# Side-chain chemistry at a nanobody interface with a YjgA family protein

The site on this ribosome-associated YjgA family protein from Gammaproteobacteria mixes hydrophobic and charged side chains across helices and loops. A nanobody (VHH) must cover the nonpolar surface without leaving nearby charges cut off from both water and a partner. None of these binders has been made or assayed, and all structures and outcomes are computed.

Target sequence: MNLTKTNLTKVPLDDSLLEAVELAQRLQKEARRRQLQYIGKLLRGIDVEPIREALDKIENKHNQQQAILQKLEILRDELIEQGDTALTDLLNDYPAADRQQLRNLIRMAQKEKAQNKPLKAYREIYQVLKDLILSD

Starting nanobody: QVQLQESGGGLVQSGGSLRLSCAASRNISNFFPIGWYRQAPGNQRELVASILTPTIINYVDSVKGRFTISRDIAENTVYLQMNSLNPEDTAVYYCKGSLFSDGRKTTYWGKGTQVTVSS

Co-folded model of the target and the binder:
Amino acid sequence: MNLTKTNLTKVPLDDSLLEAVELAQRLQKEARRRQLQYIGKLLRGIDVEPIREALDKIENKHNQQQAILQKLEILRDELIEQGDTALTDLLNDYPAADRQQLRNLIRMAQKEKAQNKPLKAYREIYQVLKDLILSD
Amino acid sequence: QVQLQESGGGLVQSGGSLRLSCAASRNISNFFPIGWYRQAPGNQRELVASILTPTIINYVDSVKGRFTISRDIAENTVYLQMNSLNPEDTAVYYCKGSLFSDGRKTTYWGKGTQVTVSS
Repeated sequence: MNLTKTNLTKVPLDDSLLEAVELAQRLQKEARRRQLQYIGKLLRGIDVEPIREALDKIENKHNQQQAILQKLEILRDELIEQGDTALTDLLNDYPAADRQQLRNLIRMAQKEKAQNKPLKAYREIYQVLKDLILSD
Repeated sequence: QVQLQESGGGLVQSGGSLRLSCAASRNISNFFPIGWYRQAPGNQRELVASILTPTIINYVDSVKGRFTISRDIAENTVYLQMNSLNPEDTAVYYCKGSLFSDGRKTTYWGKGTQVTVSS
């Protein structure tokens, strides 16, 4: 039941049902339980198969994105370990990447690690990769 | 052992079409990414088209609208349909895929297939 507004628009809900679901997501405990019972009554009057199909798509897309995030950690570690070699390989796959930005971040992350400093550049590389690879 | 094998290259007249195939020895759903690259004489190898996820597909601008990358999971094969070919498309076309295992990325290349577009 916990969906973002964007994902909720992808579920084929009429106006009454959409309002009921949005309210339930804001409620807690007894009020939430009561609202879920009301939603159950509304669902008995409609064909729920299109709703179920939309929810399955959302769940599958979420799982795929989570698996990608784990791969981004590996890519970041390779960039820091291998430097320009890994950067060139990355740019072959993602030509939109900013080579100079990433080269600078890699050098800073290597320096942070060598000096046992806070891992600011290390974390920033991950975010750059995430924006590059998962942006629409 | 992971293998990528290209086929379908050849000589074609300008405006013609070719379909390249890349047969994989591993489930093609496991590659992140898998796609096509090309290298013209005197140039560096460049991305043509890649499948990152079933919903995220990248093309270089010069081939958009003319080339289509697709895959057949049952056949473990990635295809590149090339339409409206012109002489600038002449290159060796390579299949490339990356697998993630044991905390490492390993990248595999095919041997390449020649595509020659005559005017």

Numbering is sequential along each chain and follows no antibody scheme. Each step modifies the best design so far, called the reference, and is compared with it.

In the starting model, binder Phe32 (CDR1) lies against target Ile68 and Lys71. In CDR2, Leu52 meets target Tyr94 and Thr53 meets Ile68. In CDR3, Phe100 covers target Lys71, Ile74 and Leu75, Lys96 pairs with Asp89 and Asp93, and Lys105 engages Leu75, Glu78 and Asp89. Framework Tyr37 contacts target Asn92 and Asp93, and Leu47 rests on Pro95.

## The binder loops and the helical surface

In silico, F32W (CDR1) with S101G (CDR3) should raise affinity for the target. The larger indole keeps target Lys71 and trades Ile68 for Ile133, while position 101 has no lasting contact either way. Binder Ile56 gains target Leu134, and binder Leu52 leaves Tyr94. Hydrophobic contact near the target's C terminus may help, but neither swap can be credited alone. Both enter the reference.

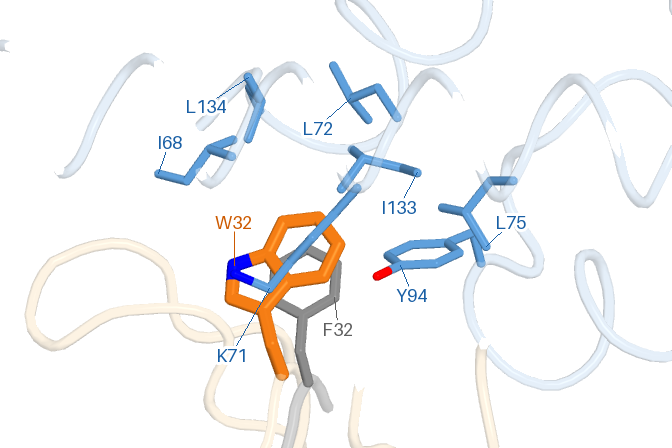
F32W near target Ile68, Lys71 and Ile133, with the old side chain gray, the new one orange and target residues blue. These views use one predicted model apiece and draw its polar contacts as dashes; the text goes by what most predictions agree on, which may be fewer bonds.

Binding is modelled next for L52V (CDR2) with G103N (CDR3), which hurts it greatly. In the reference, binder Leu52 rests on target Ile133 and Gly103 grazes Ile74. The variant cannot be placed reliably, so it is unclear whether the shorter side chain at 52 or the loss of glycine's flexibility matters more. The reference stands.

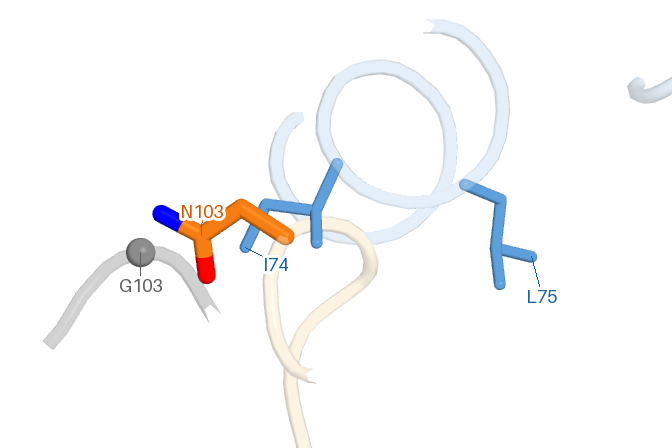
G103N near target Ile74 and Leu75, with the variant laid onto the earlier design's pose.

## CDR2 and the target's loops

The CDR2 swap N58F is expected to weaken the complex. Binder Asn58 only brushes target Tyr94, whereas the phenyl ring settles on Pro95. Binder Leu52 moves from Ile133 to Tyr94, Trp32 gains Leu75, and Tyr37 hydrogen-bonds to the Asn92 backbone. These added contacts do not explain the decline, and Asn58 stays.

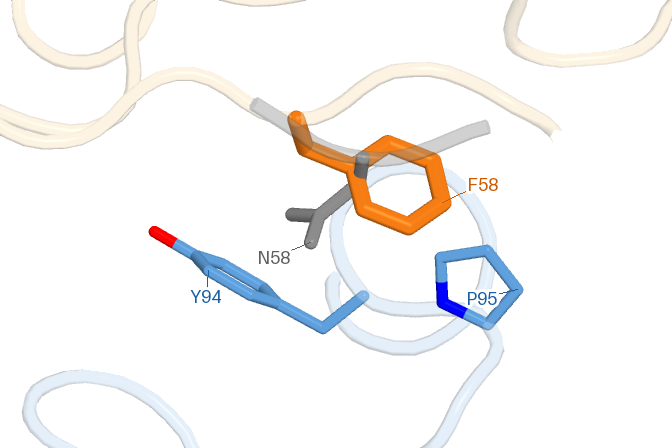
N58F beside target Tyr94 and Pro95.

With T55F in place in CDR2, the binder is predicted to underperform the reference. Binder Thr55 lightly touches the target's terminal Asp136, but phenylalanine lies against target Lys57, Lys61 and Gln64. Binder Trp32 gains Leu75 while Ile56 loses Leu134. The new polar surroundings may be poor compensation for that hydrophobic contact, and the swap is dropped.

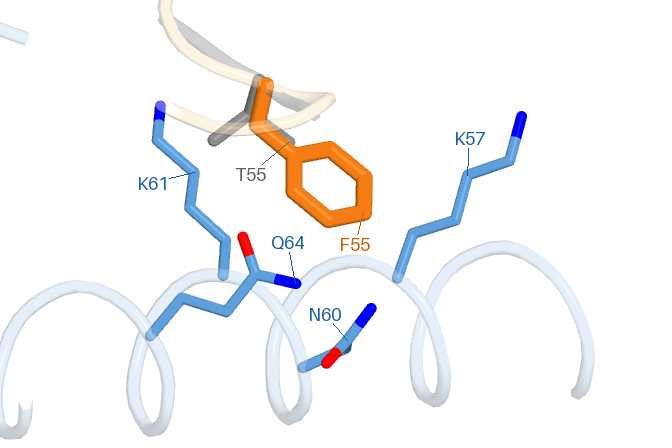
T55F near target Lys57, Asn60, Lys61 and Gln64, with the old binder laid onto the new pose.

For the T55L variant, the prediction is much poorer binding. No dependable arrangement of the complex emerges. Together with T55F, this suggests that a bulky nonpolar group is ill suited to a position near the acidic end of the target. Binder Thr55 is retained.

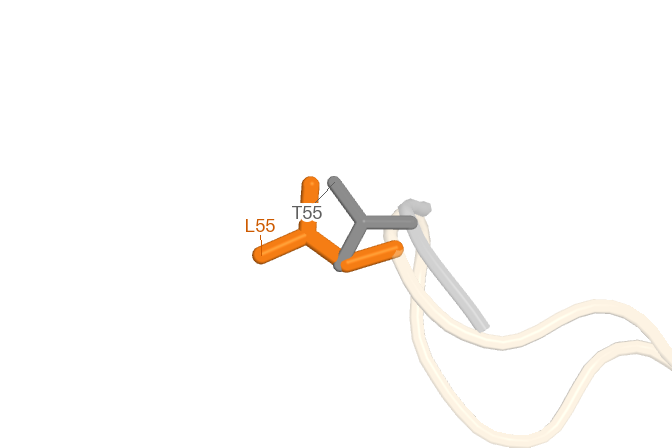
T55L with the variant laid onto the earlier design's pose and no target residue close enough to draw.

In silico, the CDR2 swap P54D should increase affinity. Neither proline nor aspartate holds a steady contact with the target. Binder Leu52 shifts from target Ile133 to Tyr94, and binder Lys96 forms a salt bridge with Asp89. The benefit is probably indirect, perhaps because removing the proline ring lets the loop settle differently. Asp54 joins the reference.

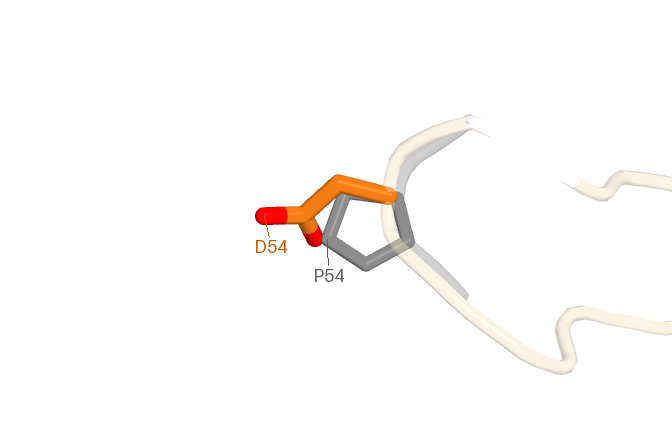
P54D, with no target residue close enough to draw.

Binding is computed again for N58F, now alongside Asp54, and the swap hurts it. This time the ring presses on target Tyr94, which asparagine only skims. Binder Tyr37 loses its packing against Asn92, binder Arg45 its backbone hydrogen bond to that residue, and Ile56 its contact with Leu134. In both backgrounds the ring finds a partner and other contacts shift, suggesting that its bulk disturbs the overall fit. It is not kept.

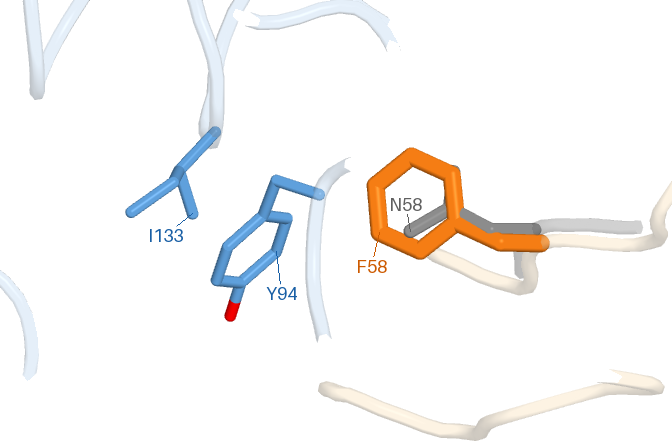
N58F beside target Tyr94 and Ile133.

## Binder positions facing Tyr94, Ile133 and Leu134

Together, W32F and L52V are expected to strengthen the complex. Binder Phe32 reaches the same target residues as tryptophan now does: Ile68, Lys71 and Ile133. Val52 sits lightly against Tyr94 and Ile133, where leucine leans firmly on Tyr94. Smaller side chains may seat this region more comfortably, although their contributions cannot be separated. Both are carried forward, and the result points toward G103N, or the different background, as the earlier difficulty with L52V.

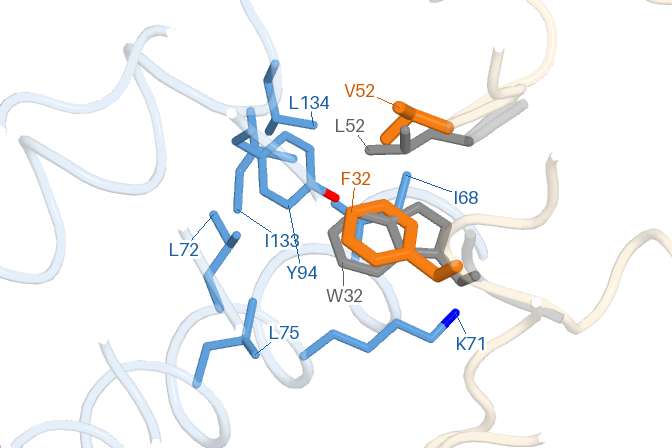
W32F and L52V among target Ile68, Lys71, Tyr94, Ile133 and Leu134.

With F32L and N58Y in place, the modelled binder falls short of the reference. Leu32 keeps target Ile68 and Lys71 but loses Ile133, and Tyr58 lies on Pro95. Binder Asn30 gains a backbone hydrogen bond to Lys71 and Pro33 closes on Asp93 and Tyr94, while Lys96 loses its hydrogen bond to Asn92. Either leucine's shorter reach or another ring at 58 could be responsible. Neither swap is kept.

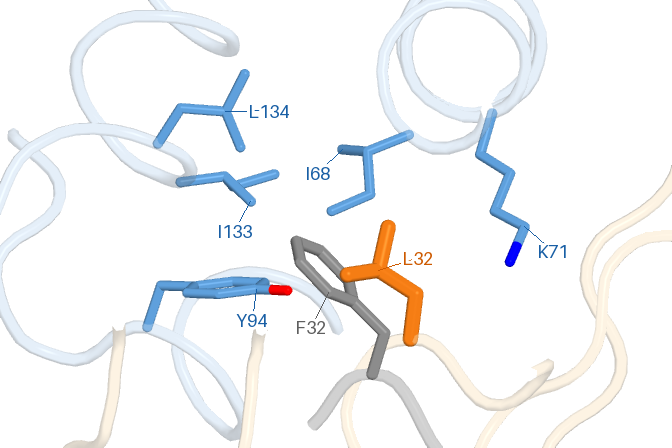
F32L near target Ile68, Lys71 and Ile133.

The variant carrying I56L (CDR2) and K105Y (CDR3) is predicted to bind far worse, and its position on the target is uncertain. In the reference, binder Ile56 contacts target Leu134, while Lys105 lies along Leu75 and makes a backbone hydrogen bond with Glu78. Tyrosine removes a positive charge near several target carboxylates, and leucine changes the branching against Leu134. Either could matter, and both are discarded.

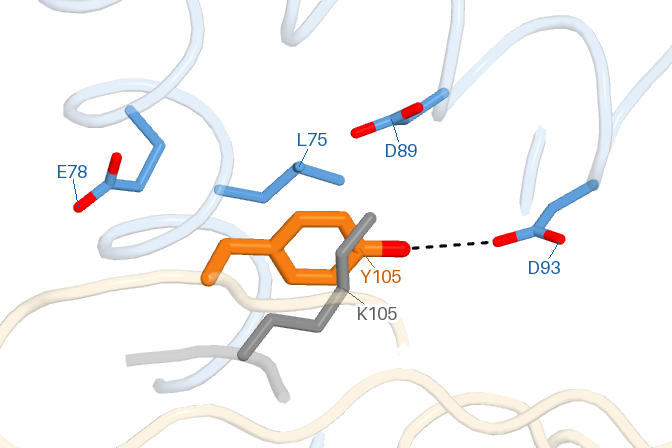
K105Y near target Leu75, Glu78, Asp89 and Asp93.

In silico, P33K (CDR1) with I56K should sharply lower affinity. Binder Pro33 normally skims target Asp93 and Tyr94, and Ile56 covers Leu134. Although both lysines would have aspartates nearby, no credible binding arrangement results. Charge at a hydrophobic contact and loss of proline's rigidity are both plausible causes. The reference is unchanged.

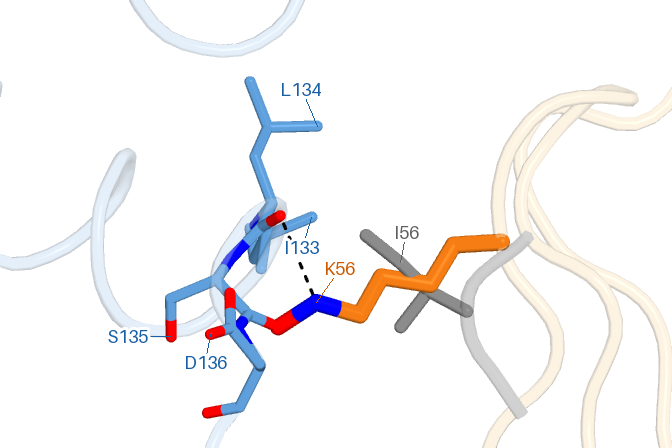
I56K near target Ile133, Leu134, Ser135 and Asp136.

## CDR3 and the Lys71 to Glu78 stretch

Binding is modelled for T55S with the CDR3 swap F100Y, a pair that neither helps nor hurts it appreciably. Binder Ser55 keeps threonine's glancing contact with target Asp136, consistent with a small polar residue suiting this position. Tyr100 retains Lys71 and Ile74 but loses Leu75. Both swaps may be tolerated, or their effects may cancel, and the reference stands.

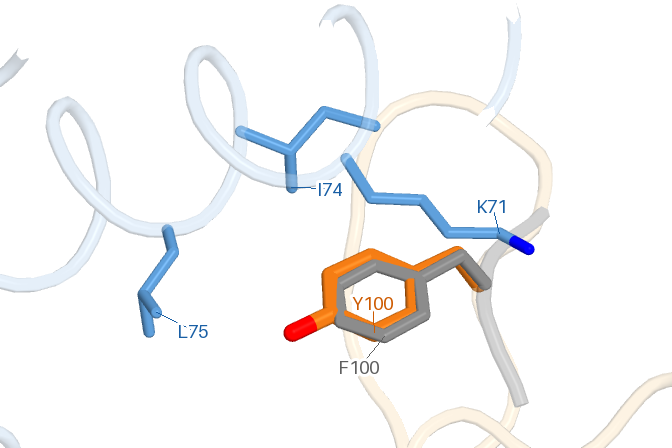
F100Y beside target Lys71, Ile74 and Leu75.

F100K with R104K, both in CDR3, is expected to weaken the complex severely. Binder Phe100 spans target Lys71, Ile74 and Leu75, whereas Arg104 only grazes Ile74 and Glu78. The variant has no trustworthy placement. Replacing the ring with a positive charge beside target Lys71 seems the likelier cause, since R104K conserves charge, but the swaps are not tested separately. Neither is adopted.

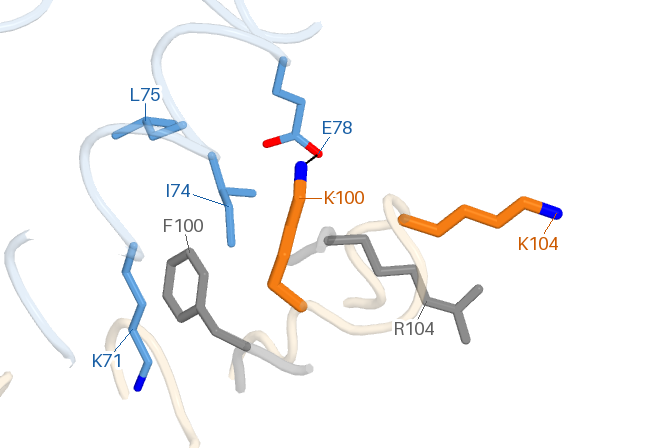
F100K and R104K near target Lys71, Ile74, Leu75 and Glu78.

With V52L and F100Y in place, the binder is predicted to fall far below the reference. Binder Leu52 again leans on target Tyr94, Tyr100 again misses Leu75, and Lys96 loses its hydrogen bond to Asn92. Because F100Y with T55S is roughly neutral, suspicion falls on the larger residue at 52 or on the combination. Val52 and Phe100 remain.

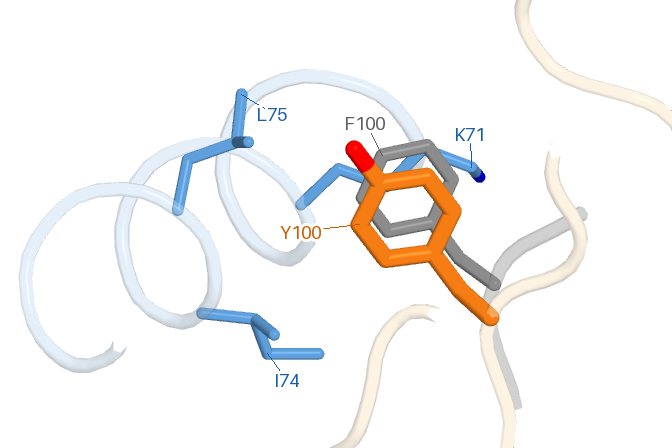
F100Y against target Lys71, Ile74 and Leu75.

For the variant combining P33S and F100Y, computed binding is much worse. No reliable complex is obtained, so the fate of the light contacts from binder position 33 to target Asp93 and Tyr94 is unknown. Tyr100 permits a defined complex in its other pairings, which implicates the loss of proline without proving it. The pair is dropped.

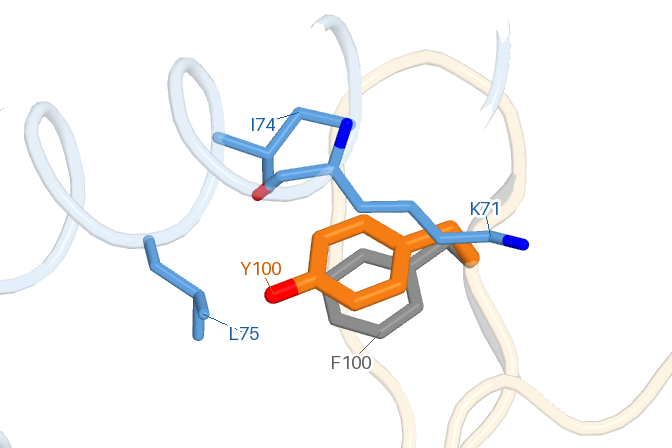
F100Y near target Lys71, Ile74 and Leu75, with the variant laid onto the earlier design's pose.

In silico, N58R with F100E should greatly reduce affinity. Binder Arg58 hydrogen-bonds to the backbone of target Leu132, Ile133 and Ser135, and binder Asn30, Pro33 and Val52 gain contacts with Lys71, Asp93 and Tyr94, respectively. However, Glu100 keeps only Lys71 and Ile74, binder Lys105 also loses Leu75, Tyr37 no longer rests on Asn92, and Lys96 loses its hydrogen bond there. New polar bonds apparently cannot offset uncovering Leu75 and loosening the hold on Asn92. Neither swap is isolated or kept.

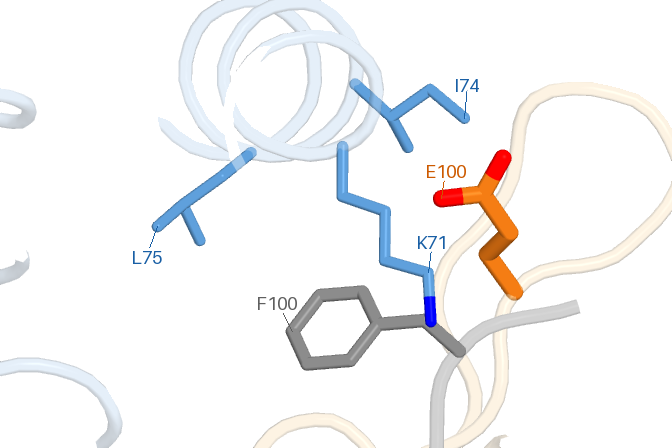
F100E beside target Lys71, Ile74 and Leu75.

## CDR1 beside Asp93 and Tyr94

Binding is computed for P33V alone, which hurts it severely. Valine is nonpolar and close to proline in size, yet the variant finds no convincing position on the target. Binder Pro33 touches target Asp93 and Tyr94 only lightly, so its value may lie in restraining the backbone next to Phe32. Proline stays.

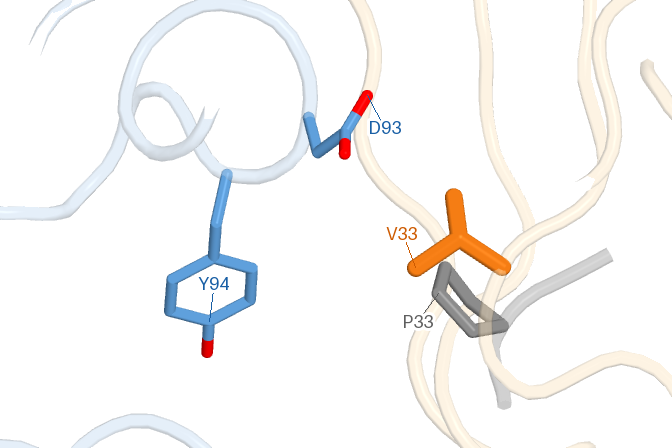
P33V beside target Asp93 and Tyr94.

P33R is expected to weaken the complex markedly. Arginine could in principle pair with target Asp93, but again no reliable arrangement appears. Every variant lacking binder Pro33 fares this way, whether the replacement is small, nonpolar or charged, which supports a role in loop shape. The reference is retained.

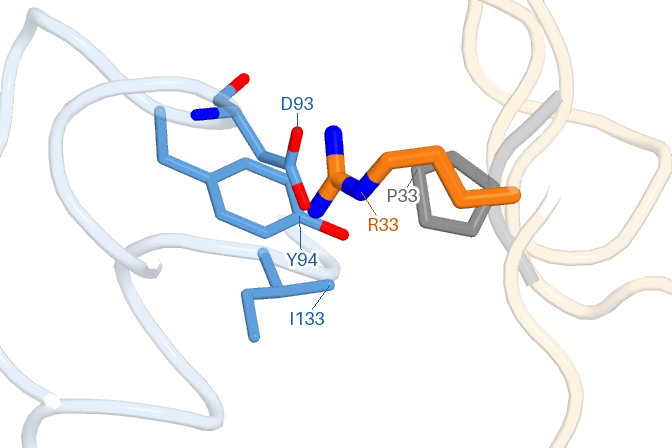
P33R near target Asp93, Tyr94 and Ile133, with the variant laid onto the earlier design's pose.

## The resulting interface

The best design overall comes from the W32F and L52V step. It differs from the start by L52V, P54D and S101G, position 32 having returned to phenylalanine. It is predicted to bind far better than the starting nanobody, and its modelled interface is well defined.

Final nanobody: QVQLQESGGGLVQSGGSLRLSCAASRNISNFFPIGWYRQAPGNQRELVASIVTDTIINYVDSVKGRFTISRDIAENTVYLQMNSLNPEDTAVYYCKGSLFGDGRKTTYWGKGTQVTVSS

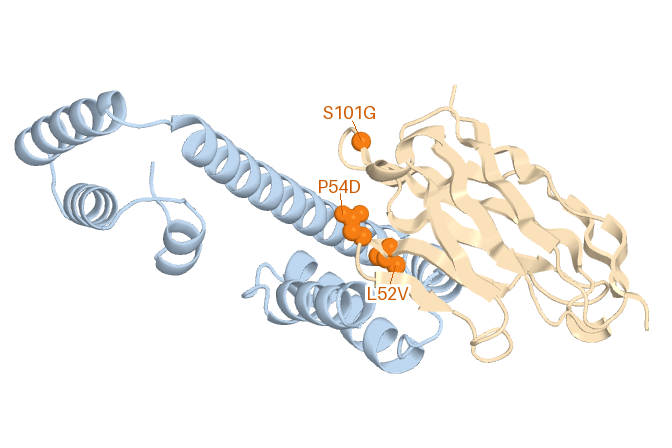
The whole final complex, with the target pale blue, the binder pale orange and side chains that differ from the start shown as orange spheres.

The predictions favor phenylalanine at binder position 32, against target Ile68, Lys71 and Ile133, and at position 100, across Lys71, Ile74 and Leu75. Binder Ile56 and Leu47 supply aliphatic cover for target Leu134 and Pro95. The polar side of the interface relies on binder Tyr37 and Lys96 at target Asn92 and Asp93, while Lys105 lies along Leu75 and makes a backbone hydrogen bond with Glu78.

Around these contacts, the models favor proline at binder position 33, aspartate at 54, a small polar residue at 55 and asparagine at 58. Val52 and Gly101 belong to improved designs, though neither is tested alone. The predictions argue against replacing Pro33, adding bulk at 55 or 58, and, on the evidence of paired swaps, placing charge at 56 or 100. An added contact is of little use here if it unsettles those already made.